# Minibinder substitutions against a small monomeric GTPase from Chytridiomycota incertae sedis

Target: MVATTEAPANTSALEAKKVVVVGSASSGKSALVQRNKSSLKIWCCGGHERYRALLEQFFVGASAVILCFDMLSTQSFQELPFWYNEFKRNSPDALAIIVGTKSDDADSIKVPVQDALKQAKEWSVEFRAVSSKTGMNVTELFDHVMTNLP

Starting binder: SDYDLYNAIEEEIVSEFEGFYLNEEDLTIEYDRDDDYVRITVDARFTDKDGDILDLEMVMVIPLN

Folding the sequences together gives this model.
Amino acid sequence: MVATTEAPANTSALEAKKVVVVGSASSGKSALVQRNKSSLKIWCCGGHERYRALLEQFFVGASAVILCFDMLSTQSFQELPFWYNEFKRNSPDALAIIVGTKSDDADSIKVPVQDALKQAKEWSVEFRAVSSKTGMNVTELFDHVMTNLP
Amino acid sequence: SDYDLYNAIEEEIVSEFEGFYLNEEDLTIEYDRDDDYVRITVDARFTDKDGDILDLEMVMVIPLN
């Protein structure tokens, strides 16, 4: 059952632009999404899914796609091509951004920024490093999304 | 109204996925409010015939100012 303080008065939130956040299960997607304060409708999946029909529905109507990985996890970065291909197959006209999470722990970083920048360049998308823990660059990310939605 | 928003959310989340289903207990909607906004967090757990699980989360924000 839902633990809430108060339900909102109308359905206008459902008219917000749809943003889809994808990435491995450990990529920090949910923590990032929970930091958003912009008027966006953000869909986030568990990261284990490979069911093509469901992924097609997940991407329907997306104005933006965030390809999320954990900067402390090389495996999460190595999984990005799968998610990039799903984005290209299902919503290729959406704004796409690679986002590296947990960037606040510089000493523990396993994915060098240069590797992420190289991947972003190869895919002709932007890369942004953020920290959901400290809030570093999160507002800037969502402001960028809001400004550049198609 | 509350019913209008709940039904609209349920309709958007509950879609016809071939091979998946959503039980009533597998959909939760939470409202988290502060002075500046209301966050709506929707969690849905779909199950297929083989017992494989898909977790979906949708998050929306309504500014209050």
């Amino acid at each position: 059952m839902v633990a809430t303080t108060e339900a909102p008065a109308n359905t206008s939130a459902l008219e917000a632009k749809k943003v889809v956040v994808v990435g491995s299960a450990s990529s920090g997607k949910s923590a990032l999404v929970q930091r958003n304060k912009s008027s966006l409708k953000i869909w986030c999946c568990g990261g284990h899914e490979r069911y093509r029909a469901l992924l097609e529905q997940f991407f329907v109507g997306a104005s933006a796609v965030i390809l999320c990985f954990d900067m402390l996890s090389t495996q999460s970065f190595q999984e990005l091509p799968f998610w990039y291909n799903e984005f290209k197959r299902n919503s290729p006209d959406a704004l796409a951004i690679i986002v590296g999470t947990k960037s606040d722990d510089a000493d523990s970083i396993k994915v060098p920024v240069q590797d992420a920048l190289k991947q972003a360049k190869e895919w002709s998308v932007e890369f942004r490093a953020v920290s959901s823990k400290t809030g570093m660059n999160v507002t800037e990310l969502f402001d960028h999304v809001m400004t550049n939605l198609p | 109204s509350d019913y209008d928003l709940y039904n609209a959310i349920e309709e958007e989340i509950v879609s016809e996925f071939e091979g998946f289903y959503l039980n009533e207990e597998d959909l939760t909607i939470e409202y988290d409010r502060d002075d500046d906004y209301v966050r709506i967090t929707v969690d849905a757990r779909f199950t297929d015939k083989d017992g494989d699980i898909l977790d979906l989360e949708m998050v929306m924000v309504i500014p209050l100012n």

All structures and effects on binding here are a model's predictions, and none has been measured.

## Variant 1

Q: How does the starting binder respond to p.Ala8Ile, p.Arg33Glu and p.Glu57Trp?

A: Predicted affinity falls, and no reliable pose emerges. Binder Arg33 had formed a salt bridge with target Glu6, which glutamate could repel. On strand 3, tryptophan may be too bulky to replace Glu57, which hydrogen-bonded to target Ser30.

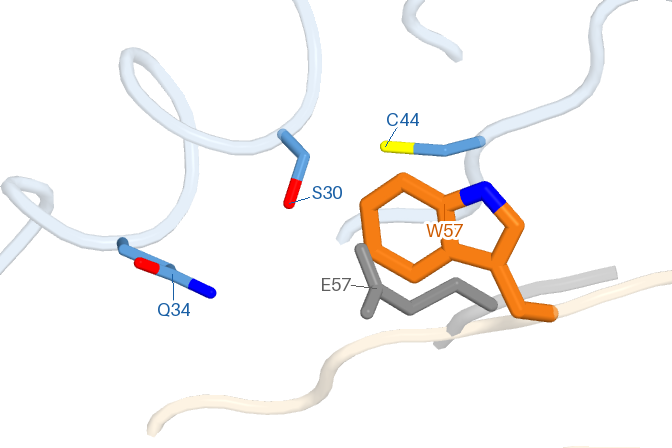
Binder p.Glu57Trp beside target Ser30, Gln34 and Cys44, with the old side chain gray, the new orange and the target blue. These views use one predicted model apiece and draw its polar contacts as dashes; a bond that most other predictions lack is treated as absent in the text.

## Variant 2

Q: What follows from p.Phe17Tyr and p.Arg33Asp?

A: A large loss is predicted, with the placement uncertain. The binder's loop residue Phe17 had rested against target Leu54 and Gln57, where a hydroxyl may fit poorly. Removing Arg33's positive charge could also matter.

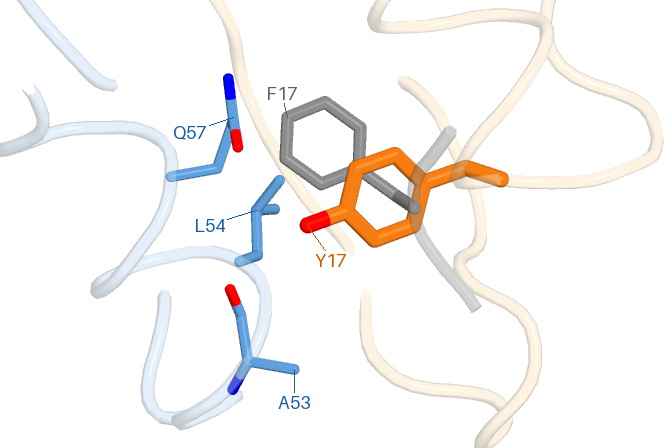
Binder p.Phe17Tyr, overlaid on the earlier pose, near target Ala53, Leu54 and Gln57.

## Variant 3

Q: What do p.Glu30Asn, p.Tyr37Asn and p.Asp52Pro do?

A: They are predicted to improve binding, giving a new running best. Loop position 52 trades contact with target Tyr51 for a backbone hydrogen bond to target Arg50, while neither asparagine steadily engages the target. The binder shifts, and strand 3 gains packing on target Cys44, Cys45 and Leu54, perhaps because proline stiffens the preceding loop.

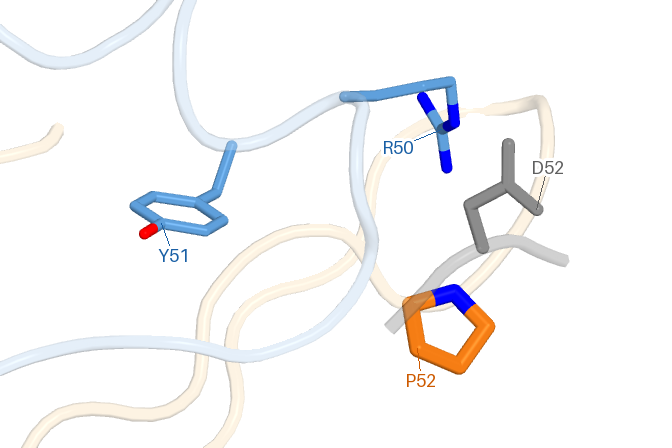
Binder p.Asp52Pro near target Arg50 and Tyr51.

## Variant 4

Q: How does the running best fare with p.Ala8Val, p.Val61Ile and p.Ile62Arg?

A: Predicted affinity falls sharply. Binder position 8 still touches target Leu14, but on strand 3, position 61 loses its backbone bond to target Ser38, and Arg62 only grazes target Ala13, where isoleucine had packed. This end of the strand may be loosening.

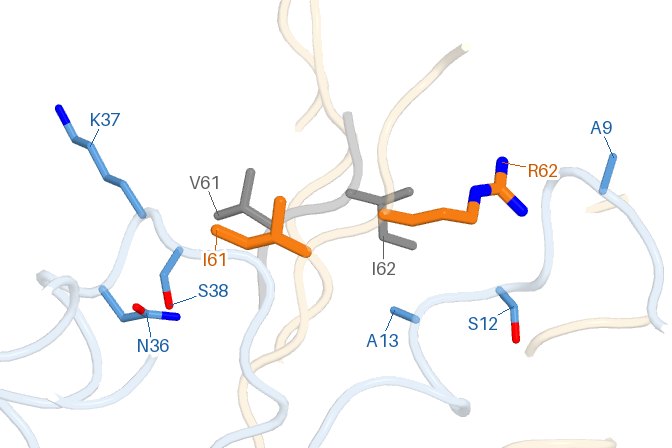
Binder p.Val61Ile and p.Ile62Arg near target Ala13, Lys37 and Ser38.

## Variant 5

Q: What is the effect of p.Tyr3Glu, p.Asp55Asn and p.Leu56Pro?

A: The combination is predicted to be harmful. The pose moves, binder position 55 loses its backbone bond to target Gly46, and position 56 keeps target Trp43 but leaves Phe58. Proline lacks an amide hydrogen and restricts the backbone, so it may distort strand 3.

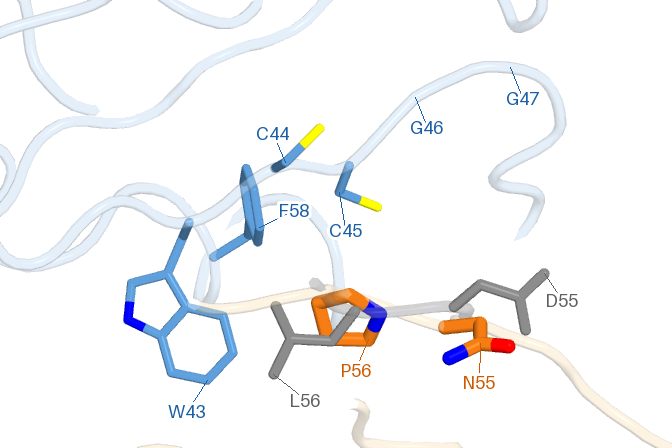
Binder p.Leu56Pro and p.Asp55Asn near target Trp43, Gly46 and Phe58.

## Variant 6

Q: What happens with p.Leu56Phe and p.Glu57Tyr on strand 3?

A: They are predicted to impair binding severely. Binder Phe56 retains leucine's partners, target Trp43 and Phe58. Tyr57 adds packing on target Val33 and Gln34 but gives up the hydrogen bond to Ser30. Nearby, binder Val59 loses its hold on target Gln34 and Asn36, suggesting that the rings crowd the strand.

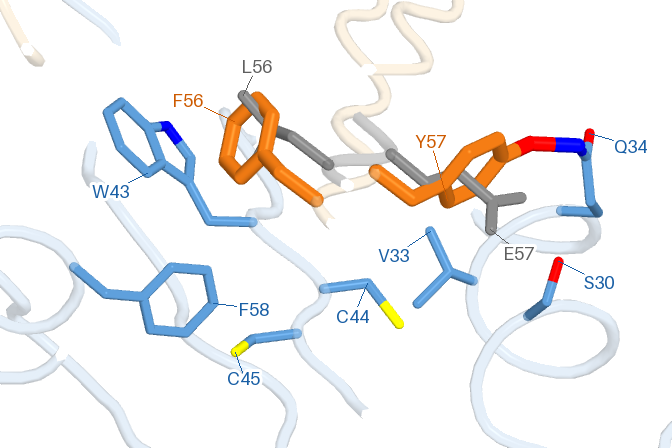
Binder p.Glu57Tyr and p.Leu56Phe near target Ser30, Gln34, Trp43 and Phe58.

## Variant 7

Q: How do p.Glu16Thr and p.Phe20Leu compare with the running best?

A: Predicted affinity rises, and both carry forward. In helix 1, position 16 exchanges a salt bridge with target Lys18 for packing on target Trp43, while loop position 20 stays against target Leu54. Binder Phe17 now reaches target Phe58. The smaller side chains may let this region settle onto the aromatic patch.

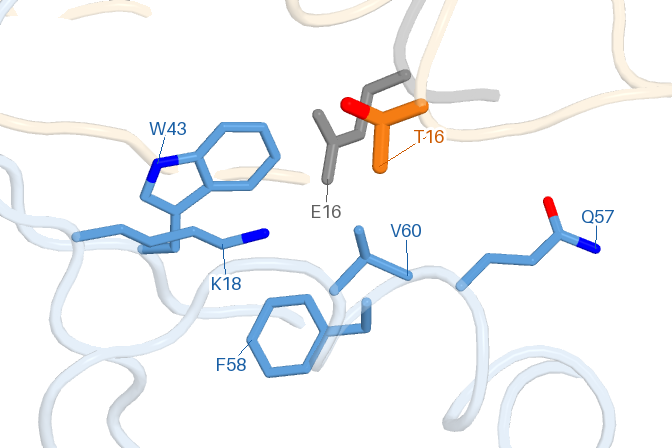
Binder p.Glu16Thr near target Lys18, Trp43 and Phe58.

## Variant 8

Q: What comes of p.Phe17Glu, p.Arg39Ala and p.Asp55Glu?

A: The predicted loss is large, leaving no dependable pose. Charge replaces the binder ring that covered target Trp43 and Phe58. On strand 2, alanine cannot reproduce Arg39's hydrogen bonds to the backbone of target Gln34 and Asn36. Either could be costly, as could altering Asp55 opposite target Gly46.

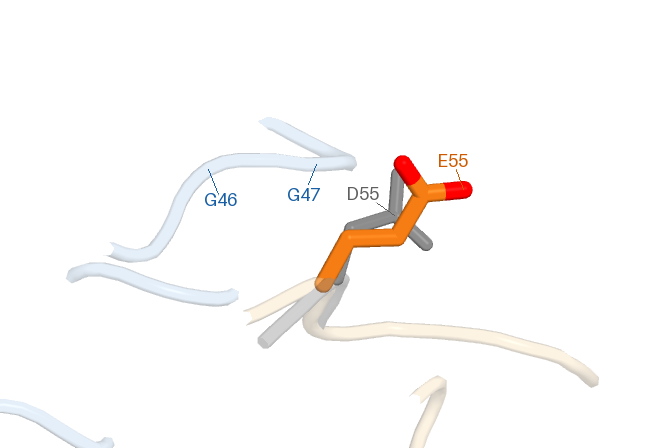
Binder p.Asp55Glu, overlaid on the earlier pose, beside target Gly46 and Gly47.

## Variant 9

Q: Where do p.Tyr31Leu, p.Leu54Ile and p.Leu64Phe leave the design?

A: They are predicted to be harmless but bring no clear gain, so the running best stays. Binder position 31 releases target Ala3, and position 54 releases target Cys45 while keeping Tyr51 and Leu54. Binder Phe64 picks up target Ala7, so the changes may offset each other.

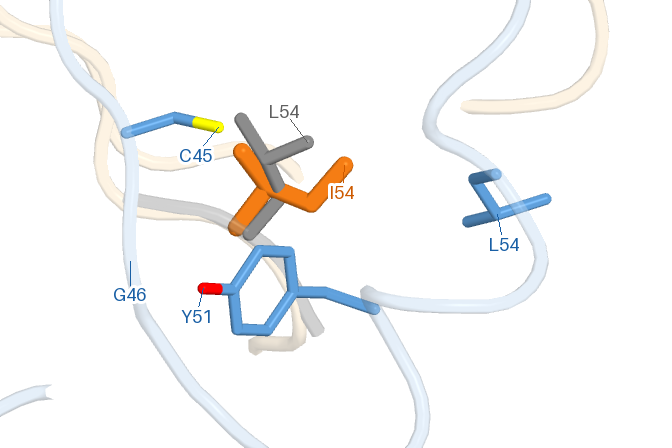
Binder p.Leu54Ile near target Cys45, Tyr51 and Leu54.

## Variant 10

Q: How do p.Leu20Trp and p.Asp55Asn affect the prediction?

A: Predicted affinity drops. Binder Trp20 adds contacts with target Tyr51 and Gln57, and Asn55 preserves the backbone bond to target Gly46. However, binder Ile53 loses its backbone pairing with target His48, possibly displaced by the large ring.

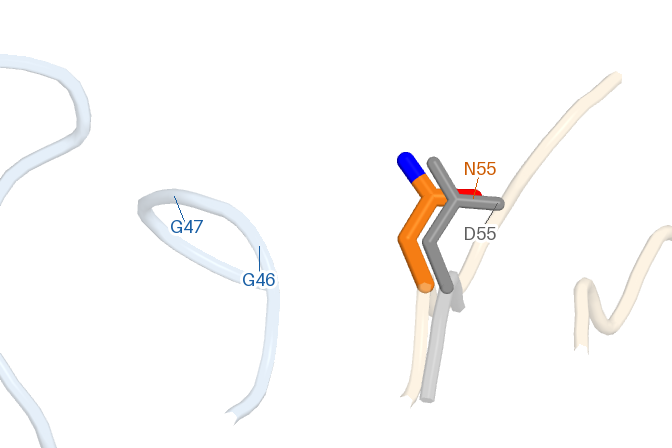
Binder p.Asp55Asn beside target Gly46 and Gly47.

## Variant 11

Q: What results from p.Leu20Gln, p.Leu56Gln and p.Val61Ile?

A: They are predicted to be very harmful, and the binder docks differently. Position 20 leaves target Leu54, position 56 leaves target Trp43, and position 61 moves from target Lys37 to Ile42. Polar glutamines probably suit the hydrophobic surface less well than leucines.

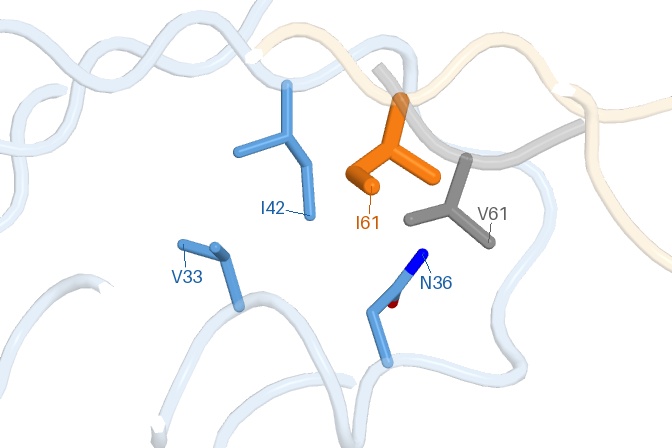
Binder p.Val61Ile near target Val33, Asn36 and Ile42, with the old binder overlaid on the new pose.

## Variant 12

Q: What about p.Phe17Ala, p.Glu18Ala and p.Val61Ser?

A: Predicted affinity falls steeply, and the pose is unresolved. The binder sheds the ring that lay on target Trp43, Gln57 and Phe58, and the valine that met target Lys37. Glu18 had bonded to target Gln57 through its backbone, so lost packing seems the likelier cause.

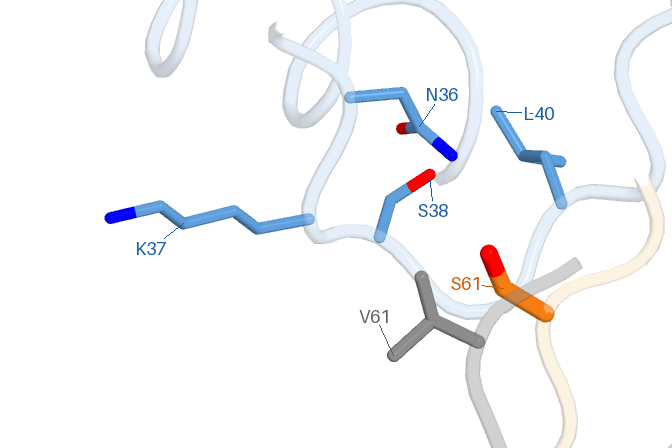
Binder p.Val61Ser, overlaid on the earlier pose, near target Lys37 and Ser38.

## Variant 13

Q: How does helix 1 take p.Leu5Phe, p.Tyr6Lys and p.Glu10Arg?

A: Predicted binding is essentially unchanged, and none is kept. Binder position 5 swaps target Asn10 for Thr11 and Leu14. The new lysine and arginine have no lasting target partners, which may explain the tolerance.

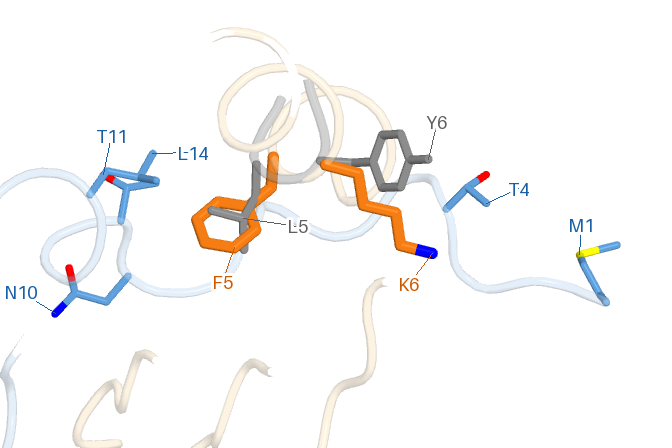
Binder p.Leu5Phe and p.Tyr6Lys near target Met1, Asn10, Thr11 and Leu14.

## Variant 14

Q: What do p.Arg33His, p.Val59Trp and p.Leu64Tyr bring?

A: They bring a predicted loss. Binder positions 33 and 64 lack steady target contacts before and after. On strand 3, Trp59 extends beyond target Val33 to pack on Gln34 and Ile42, but binder Glu57 loses its hydrogen bond to target Gln34, hinting at crowding.

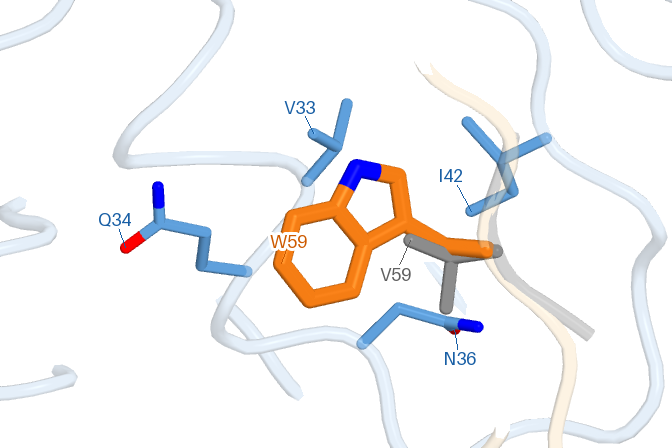
Binder p.Val59Trp near target Val33, Gln34 and Ile42.

## Variant 15

Q: What is predicted for p.Asn30Arg, p.Asn37Tyr and p.Ile62Arg?

A: The trio is predicted to be helpful and becomes the running best. Restored on strand 2, Tyr37 packs on target Lys37, while Arg30 only brushes target Gln34. Arg62 trades packing on target Ala9 and Ala13 for a hydrogen bond to Asn10. The same arginine appeared in variant 4, so its value may depend on its neighbors.

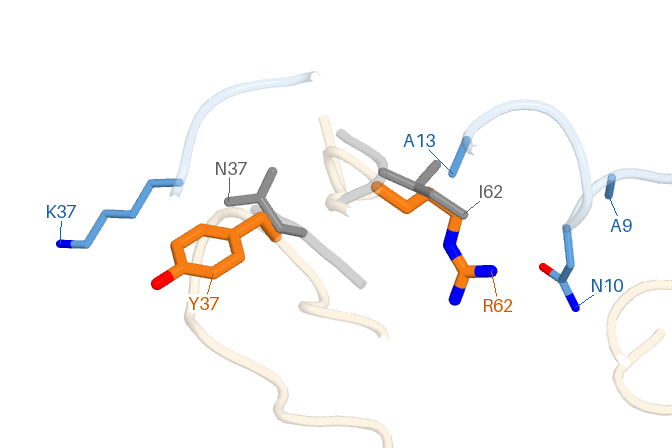
Binder p.Ile62Arg and p.Asn37Tyr near target Asn10, Ala13 and Lys37.

## Variant 16

Q: How do p.Val38Ile, p.Leu56Pro and p.Glu57Leu fare?

A: They are predicted to impair binding. Binder Pro56 still touches target Trp43, and Leu57 keeps the backbone pairing with target Cys44. Yet leucine cannot make glutamate's hydrogen bonds to target Ser30 and Gln34, and proline may strain the strand.

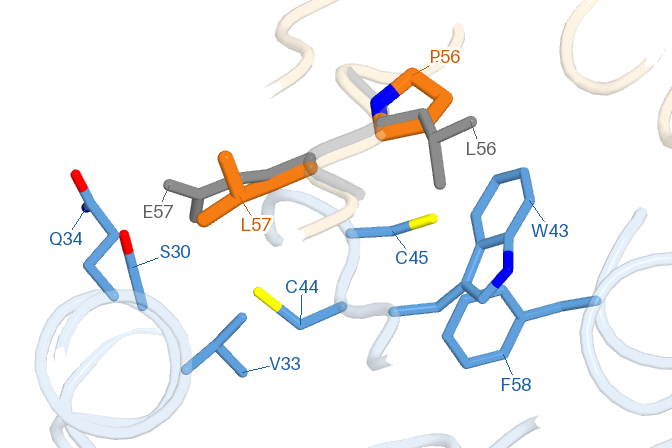
Binder p.Glu57Leu and p.Leu56Pro near target Ser30, Gln34, Trp43 and Cys44.

## Variant 17

Q: What follows p.Leu20Met, p.Tyr37Phe and p.Leu54Val?

A: Predicted affinity declines. Binder positions 20 and 37 keep their partners, but the shorter Val54 on strand 3 retains only target Tyr51, losing Cys45 and Leu54. An underfilled hydrophobic site is a plausible cause.

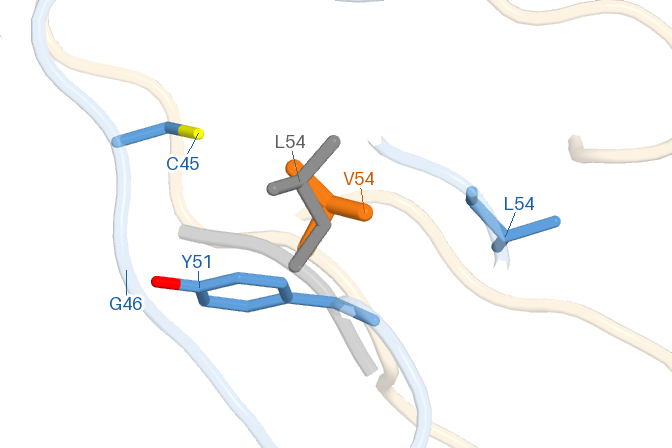
Binder p.Leu54Val near target Cys45, Tyr51 and Leu54.

## Variant 18

Q: What is the effect of p.Ala8Gln, p.Glu12Gln and p.Asp55Gly?

A: A loss is predicted. Both glutamines in helix 1 form hydrogen bonds, but position 12 gives up its salt bridge with target Lys41 and its packing on Trp43. Binder Gly55 still pairs with target Gly46, though its flexibility may destabilize the strand.

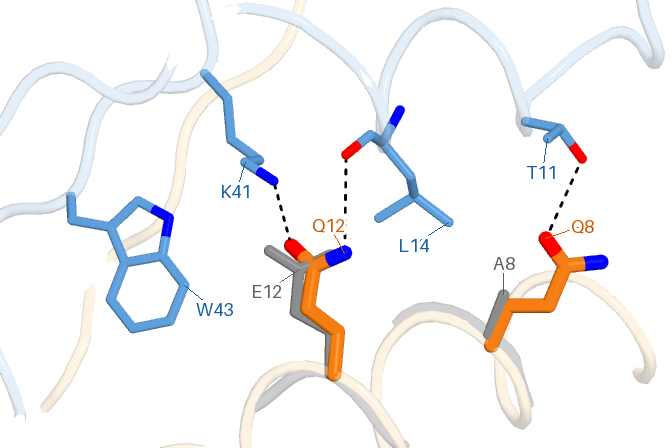
Binder p.Glu12Gln and p.Ala8Gln near target Thr11, Leu14, Lys41 and Trp43.

## What the target wants

Variant 15 is the overall best, with a confidently modelled interface and predicted binding far better than the start. It carries p.Glu16Thr, p.Phe20Leu, p.Glu30Arg, p.Asp52Pro and p.Ile62Arg.

Final binder: SDYDLYNAIEEEIVSTFEGLYLNEEDLTIRYDRDDDYVRITVDARFTDKDGPILDLEMVMVRPLN

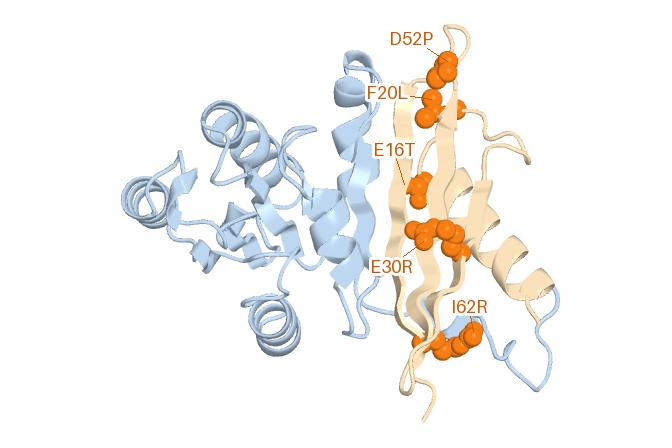
The final complex, with the target pale blue, the binder pale orange and side chains differing from the start as orange spheres.

No substitution was tried alone, so individual roles are inferred. The predictions favor a binder strand whose positions 53, 55, 57 and 59 pair through the backbone with target His48, Gly46, Cys44 and Ile42. Binder Thr16, Phe17, Leu20, Leu54, Leu56 and Met58 supply nonpolar packing around target Trp43, Leu54 and Phe58, with compact valines at 59 and 61.

They also favor glutamate at binder position 12 for target Lys41 and at 57 for target Ser30 and Gln34, plus arginine at 39 for the target backbone. They disfavor replacing binder Phe17, Asp55 or Val61, putting proline or glutamine at 56, and adding large rings at 56, 57 or 59, even where those rings touch more of the target.